# Fitting a minibinder to a Tat pathway signal sequence domain protein

A leucine sits on a strand of the target, in the middle of a site that mixes greasy side chains with an arginine and a pair of glutamates. In the starting design, three binder residues gather around this leucine, and one also hydrogen-bonds to its backbone. The target is a Tat pathway signal sequence domain protein from Rhodobacterales, and its partner is an 87-residue minibinder.

Target sequence: MLLGQEGAAQAAPSISVEMNQIQQHEGACQLTFMLRNTLESDIATLVFETVLLTKDGAVNRLTLFDMRDVPSGTPRVRQFNVPALACVDLGQVLINGVAECSGNALDAQTCIQALQFPSRIDVEILG

Starting binder: GLTFKELKEIIKNGLKEAKKIYKKLGKKIETINIYELVDILNIYLYKNGKKKYIKKLQDKLLNKKLTEEEIEELIKIYEKYGVKVKQ

Predicted structure:
């Protein structure tokens, strides 16, 4: 018989940038991200060059998402109101570039390679 | 604060950079709203080590800090770059 037991799973250290919610406001689509940093080091600055895509994959616009700091072990919620966007038109969020991903004890390559982009809704993050 | 001369230079350089990005994405930048313009300019400022101007730029463009003459000058700049900016 297989004797393998799985104890409490320990995910590899990562920086999770979760597409958590979109909510239609008058004149804007609000995007909510949930950020979780399980690295040993704080993220001091996390900034994405982002392309919003329509449901058929066409480029809607270029925008900048400044997620600010993401301390180790402390989740952060970051919300962005995207004016003149109907949420129904939003298909996907493309991370077109990582403008900054760093901290005092965290080099850029390690920071960038730890990024994960899950989604709990039908809008995916590509990146 | 941010002078009008500085604002014009940020807009010129920001639109140049944005056109390069949009070209790689296969999209021509034509008509954008004022918030899209601010995002484009913020990307330029951030990438070029000028993030200290981000709040000043937003204030100038979004909080009615421009005279009618200044707005007309900016429209001419937008047109030179093939862009129309809607409020």

Every structure and outcome here comes from computational prediction, with nothing measured in a lab. Each trial mutates the template, meaning the best design so far, and is compared with it.

The central leucine is the target's L62. From the binder, I21, Y22 and L25 on helix 1 and K27 in the following loop cover the target's V51, V59 and L62. Helix 2 stretches from the target's P83, past T63, to V47 and E49.

## Helix 2 and the strand around T63

Trial 1 combines G1E, E36D and I43N, and is predicted to weaken binding greatly. In the template, the binder's I43 rests on the target's L62, T63 and L64, E36 forms a salt bridge with the target's R61, and G1 makes no lasting contact. Asparagine puts a polar group against two leucines, and aspartate shortens the acid's reach. Either could matter, but the variant has no reliable placement to inspect.

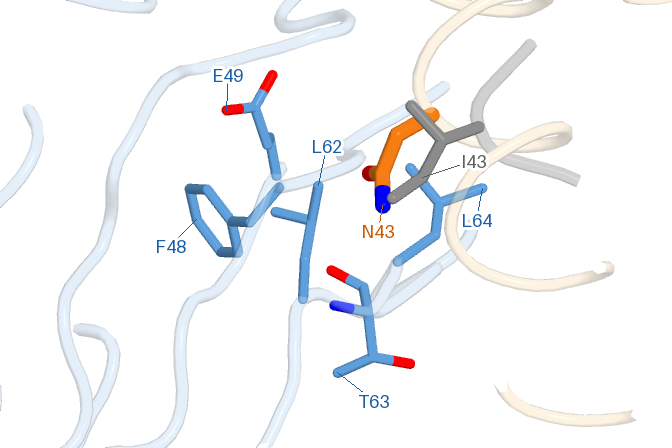
I43N near the target's L62, T63 and L64, with the old side chain in gray, the new one in orange and target residues in blue. The close-ups each come from a single predicted structure, whose polar contacts are dashed; a bond that most other predictions lack is treated as absent in the text.

Trial 2, D39R, is predicted to be strongly deleterious. The binder's D39 lies against the target's T63 and hydrogen-bonds to it. With arginine, no convincing complex forms, perhaps because a long, positive side chain fits poorly so near the target's R61.

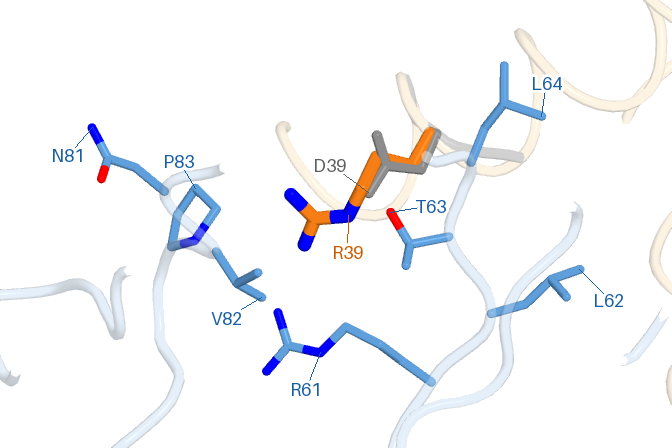
D39R overlaid on the template's pose, beside the target's R61, T63 and P83.

Trial 3 makes N33D, E36D and Y46R, and predicted binding is reduced. The binder's N33, on a strand, only grazes the target's R61, P83 and A84, while Y46 covers the target's V47 and A99. Losing that ring or shortening E36 may be responsible, though the new binding mode is uncertain.

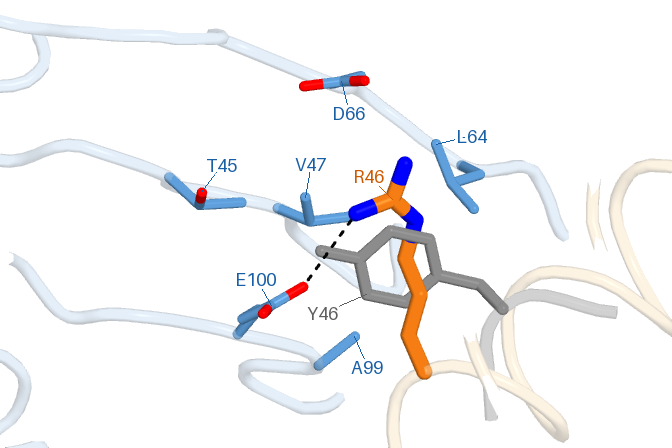
Y46R near the target's V47, A99 and E100.

With D39L in trial 4, predicted binding is sharply reduced, and the binder cannot be placed with confidence. Leucine is closer to aspartate in size but has no polar group to offer the target's T63, which suggests that bulk is not the only issue here.

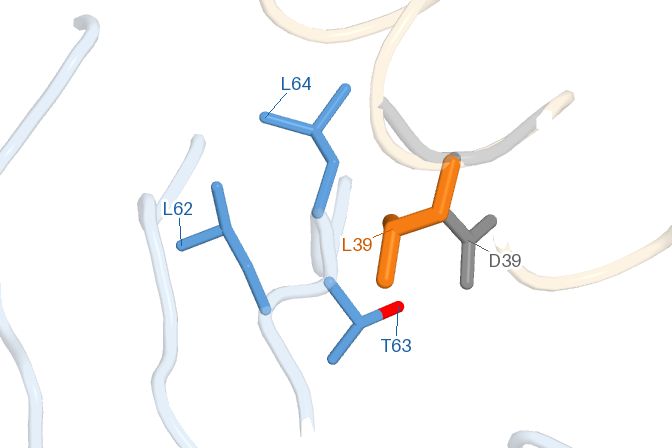
D39L overlaid on the template's pose, facing the target's L62, T63 and L64.

Trial 5 brings together Y35F, D39V and I43V, and is predicted to weaken binding severely. The binder's Y35, which leans on the target's P83, loses its hydroxyl, while position 39 turns nonpolar and position 43 shrinks. No clear pose emerges. The single mutations of D39 make that change a plausible cause, without clearing the others.

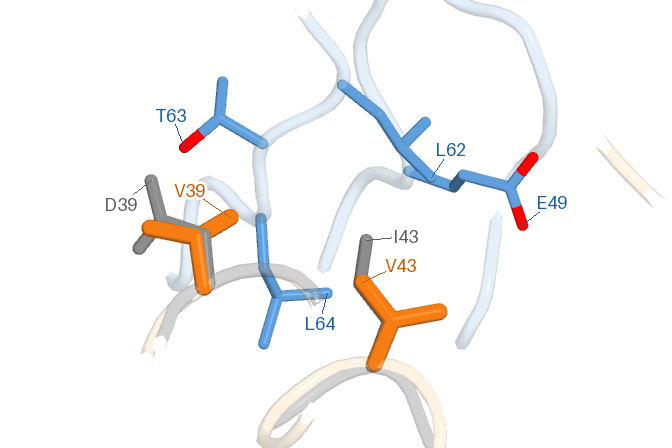
I43V and D39V overlaid on the template's pose, along the target's L62, T63 and L64.

## Helix 1 beside L62

Trial 6, I21N, is predicted to be beneficial, and the variant becomes the template. Asparagine touches the target's L62 just as isoleucine does, and the contact changes lie elsewhere. The binder's Y22 now meets the target's R61, and E36 shifts its packing from R61 to the target's P83 and A84 while keeping its salt bridge.

Two hydrogen bonds disappear, from K27 to the target's N60 backbone and from D39 to the target's T63. These mixed changes do not clearly explain the gain.

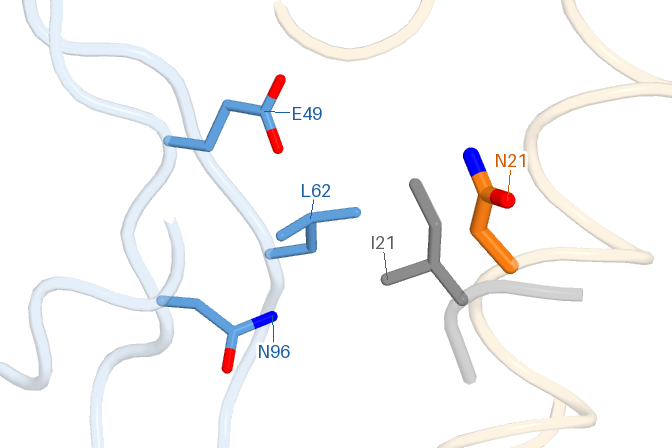
I21N beside the target's E49, L62 and N96.

## The two ends of helix 2

In trial 7, L25M, E36F and Y46S are predicted to be strongly deleterious. In this template, L25 touches the target's V59, and Y46 lies over the target's V47 and L64 with a hydrogen bond to E100. Serine is probably too short to do that job, and phenylalanine cannot keep E36's salt bridge. The variant lacks a dependable pose, and the three effects cannot be separated.

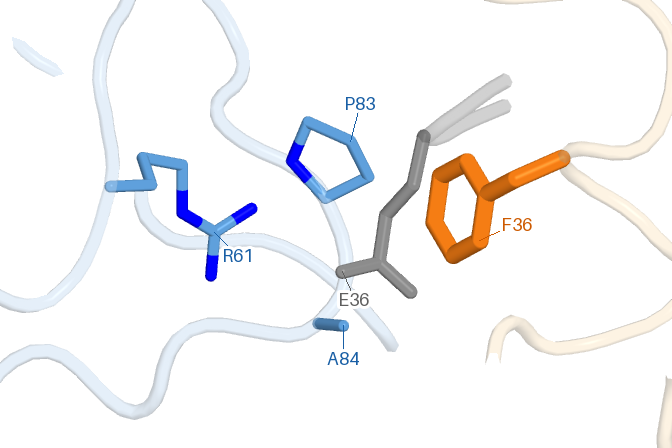
E36F overlaid on the template's pose, near the target's R61, P83 and A84.

Trial 8 introduces E36T, N42T and K47Y, and predicted binding is improved. All three enter the template. At binder position 47, a salt bridge to the target's E49 gives way to a tyrosine that hydrogen-bonds to E49 and rests against both it and A99. T36 gives up the salt bridge and only brushes the target's R61, while T42 skims the target's L64, where N42 has no steady contact.

Elsewhere, the binder's D39 regains its hold on T63, and K51 on helix 3 pairs with the target's E100. Tyrosine's mix of packing and hydrogen bonding is an appealing explanation, but the gain belongs to the set.

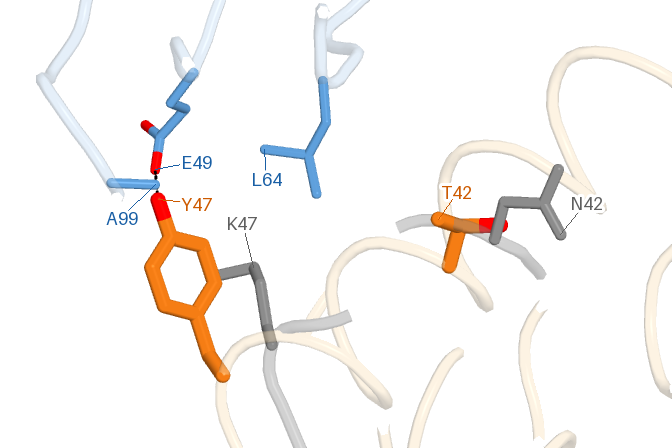
K47Y and N42T with the target's E49, L64 and A99.

## Helix 1 and the patch around V59

Trial 9 makes Y22I, K27E and Y35H, and predicted binding is greatly reduced. The binder's Y22 and K27 hydrogen-bond to the target's backbone at L62 and V59, respectively, and also nestle against those residues. Isoleucine lacks tyrosine's hydroxyl, glutamate reverses the loop residue's charge, and histidine offers the target's P83 a smaller ring. With the new pose unresolved, any of these could contribute.

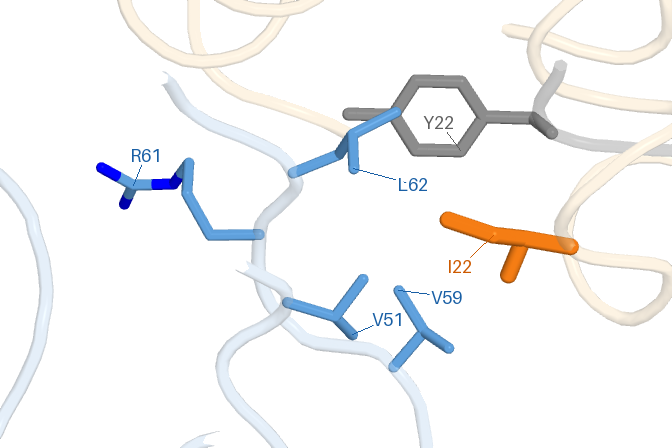
Y22I near the target's V59, R61 and L62.

Y22L, Y35L and Y46N, in trial 10, are predicted to weaken binding drastically. Three binder rings go at once, along with the hydroxyls able to bond to the target's L62 backbone and E100. The model finds no trustworthy arrangement, plausibly because contacts suffer across the whole site.

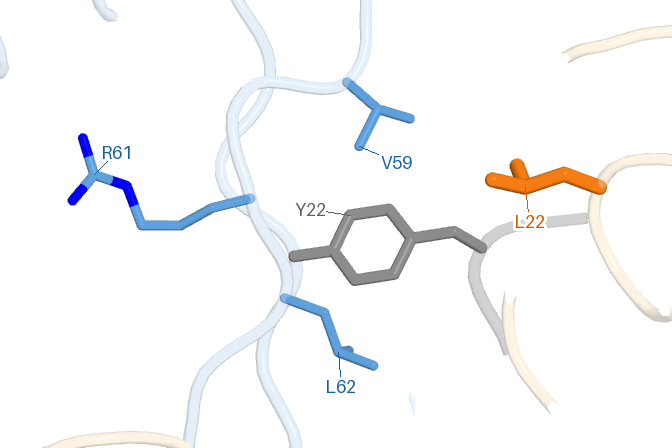
Y22L overlaid on the template's pose, by the target's V59, R61 and L62.

Trial 11 combines L25K, I32F and T42I, and is predicted to be highly deleterious. The template's L25 sits on the target's V51 and V59, whereas I32 and T42 make little or no contact. A charge against two valines is a likely problem, although the binder's position is now uncertain and the other mutations could disturb its fold.

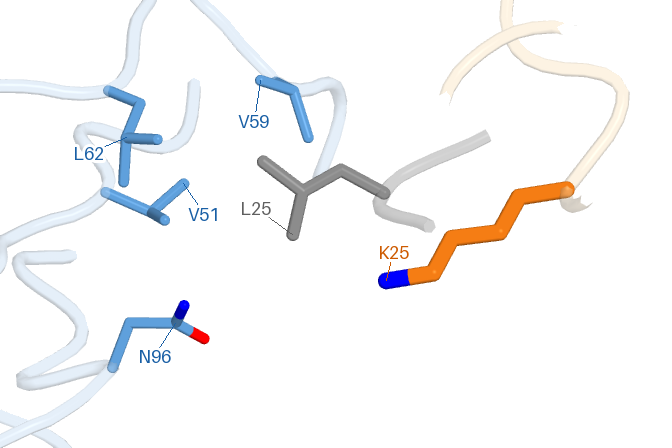
L25K overlaid on the template's pose, near the target's V51, V59 and L62.

Trial 12, A18G, is predicted to strengthen binding and is carried forward. Neither residue at this helix 1 position keeps contact with the target. The binder's L25, however, now reaches the target's L62, while Y22 leaves the target's R61. Glycine usually destabilizes a helix, but removing a methyl group may let this one settle differently against the site.

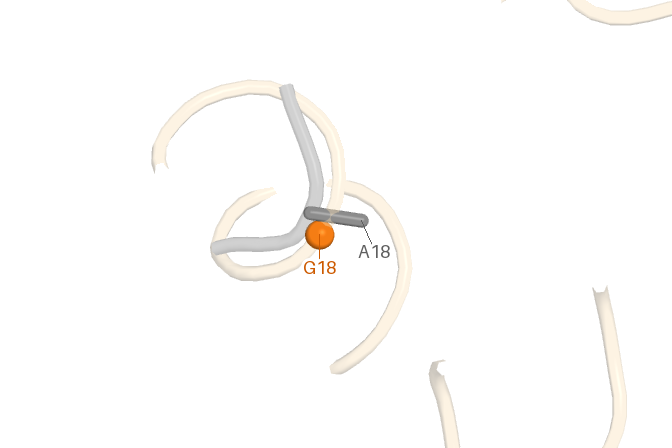
A18G in the binder, with no target residue close enough to be drawn.

## The charged residues E49, R61 and E100

With Y47F in trial 13, predicted binding is reduced. The binder's ring still touches the target's A99 and adds L64, and its neighbor Y46 also picks up A99, but the hydrogen bond to the target's E49 is gone. Since only a hydroxyl is removed, that bond appears to be worth more than the added packing.

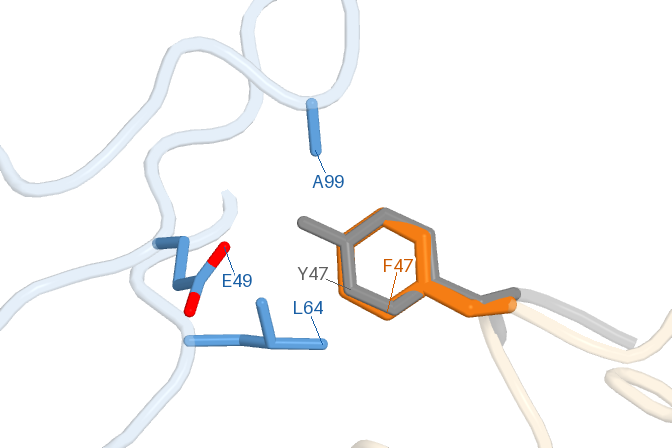
Y47F among the target's E49, L64 and A99.

Trial 14, T36E, is predicted to be neutral, so the template keeps threonine. The restored glutamate lies against the target's R61 without remaking the salt bridge. The binder's K27 gains a bond to the target's N60 backbone, and Y35 loses the target's A84. This indifference suggests that E36T is not the main source of the gain in trial 8.

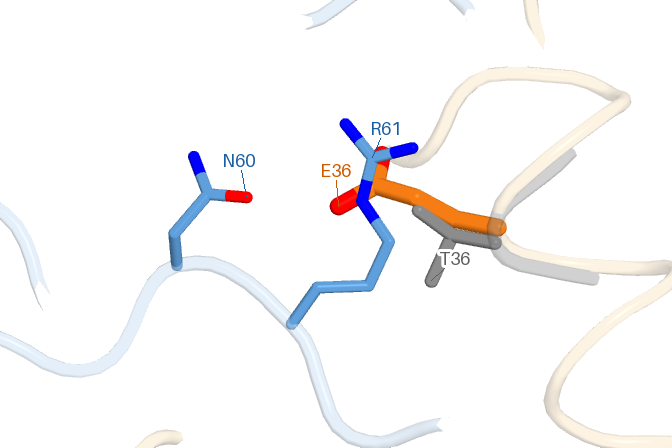
T36E beside the target's N60 and R61.

K51S, in trial 15, is predicted to weaken binding greatly. The binder's lysine forms a salt bridge with the target's E100, while serine makes no lasting contact. The binder's Y46 also loses its bond to E100, and Y35 slips off the target's A84. A new salt bridge from D39 to the target's R61 does not compensate, which points to E100 as an important anchor.

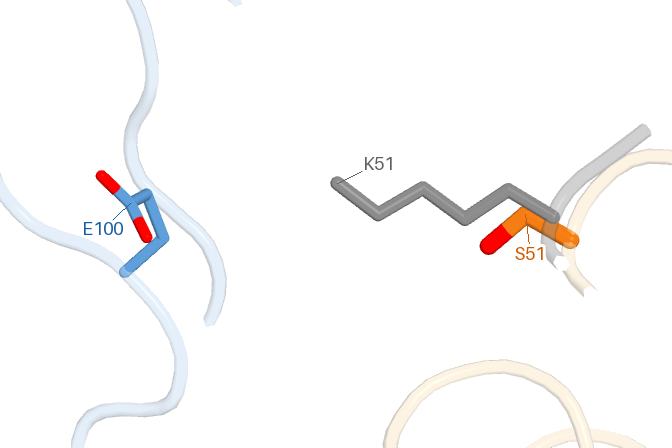
K51S opposite the target's E100.

## From P83 to the central strand

Trial 16, Y35V, is predicted to be deleterious. The binder's tyrosine spans the target's P83 and A84, but valine reaches only P83. Although Y46 gains contact with the target's A99, the smaller side chain seems to leave too much of this patch uncovered.

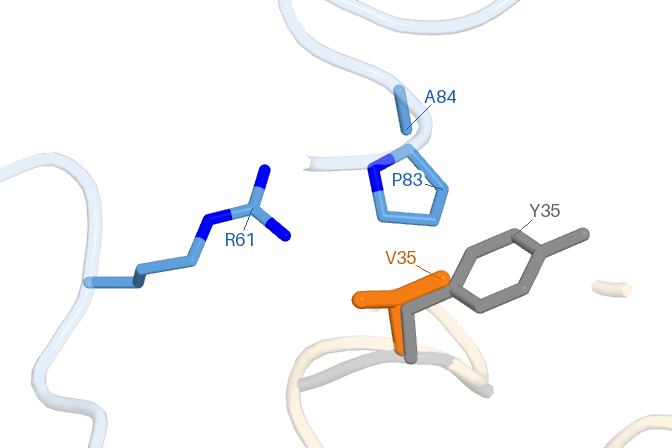
Y35V near the target's R61, P83 and A84.

Trial 17 makes L25K alone, and predicted binding is sharply reduced. Lysine keeps contact with the target's L62 and hydrogen-bonds to N96, but abandons V51 and V59. Neither that bond nor a new contact between the binder's D39 and the target's R61 appears to replace the hydrophobic fit. This mutation could therefore account for much of the loss in trial 11.

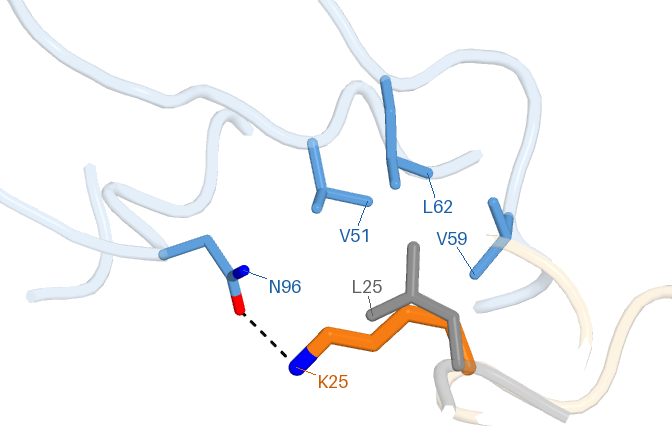
L25K with the target's V51, V59, L62 and N96.

In trial 18, D39Y is predicted to be strongly deleterious, and no credible pose results. Tyrosine can form hydrogen bonds, but its ring is probably too large for the place aspartate occupies against the target's T63.

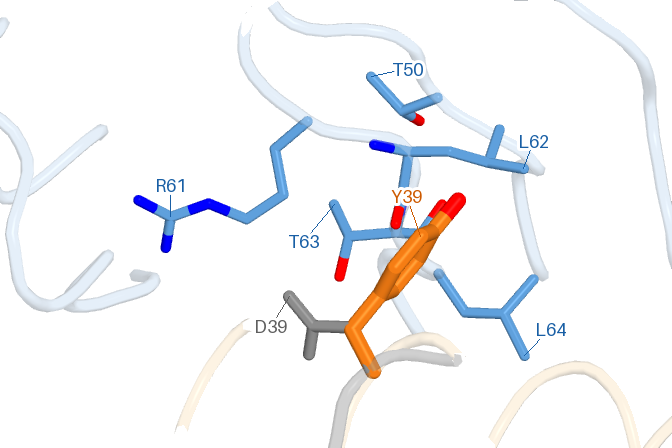
D39Y overlaid on the template's pose, by the target's R61, T63 and L64.

## The whole interface

The best design is the one from trial 12, carrying A18G, I21N, E36T, N42T and K47Y. Its predicted binding is greatly improved over the start, and its interface is modelled with confidence.

Final binder: GLTFKELKEIIKNGLKEGKKNYKKLGKKIETINIYTLVDILTIYLYYNGKKKYIKKLQDKLLNKKLTEEEIEELIKIYEKYGVKVKQ

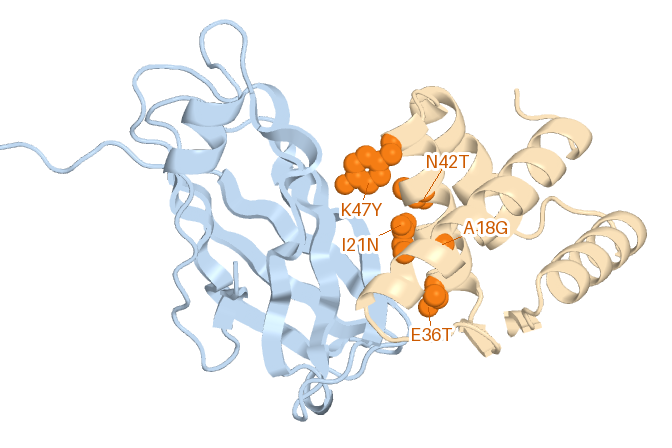
The final complex, with the target in pale blue, the binder in pale orange and side chains that differ from the start as orange spheres.

The predictions favor a hydrophobic side chain at binder position 25, where leucine covers the target's V51, V59 and L62, and a broad ring at 35, over the target's P83 and A84. Opposite the target's T63, they favor a small acid at 39. Arginine, leucine and tyrosine all fare far worse there, though trial 6 shows that a design can improve without aspartate's hydrogen bond.

The target's glutamates are best met by a tyrosine hydroxyl at 47, for E49, and a lysine at 51, for E100. The binder's Y22 and K27 bond to the target's backbone, I43 covers the central strand, and Y46 combines packing with a hydrogen bond. These four are only mutated in groups, so their individual importance is less certain.

On helix 1, the predictions prefer glycine at 18 and asparagine at 21, for reasons the contacts leave unclear, while position 36 on helix 2 accepts threonine or glutamate. They argue against putting lysine on the valine patch, shrinking the ring at 35, placing bulky or nonpolar residues at 39, and removing the polar partners of the target's E49 and E100.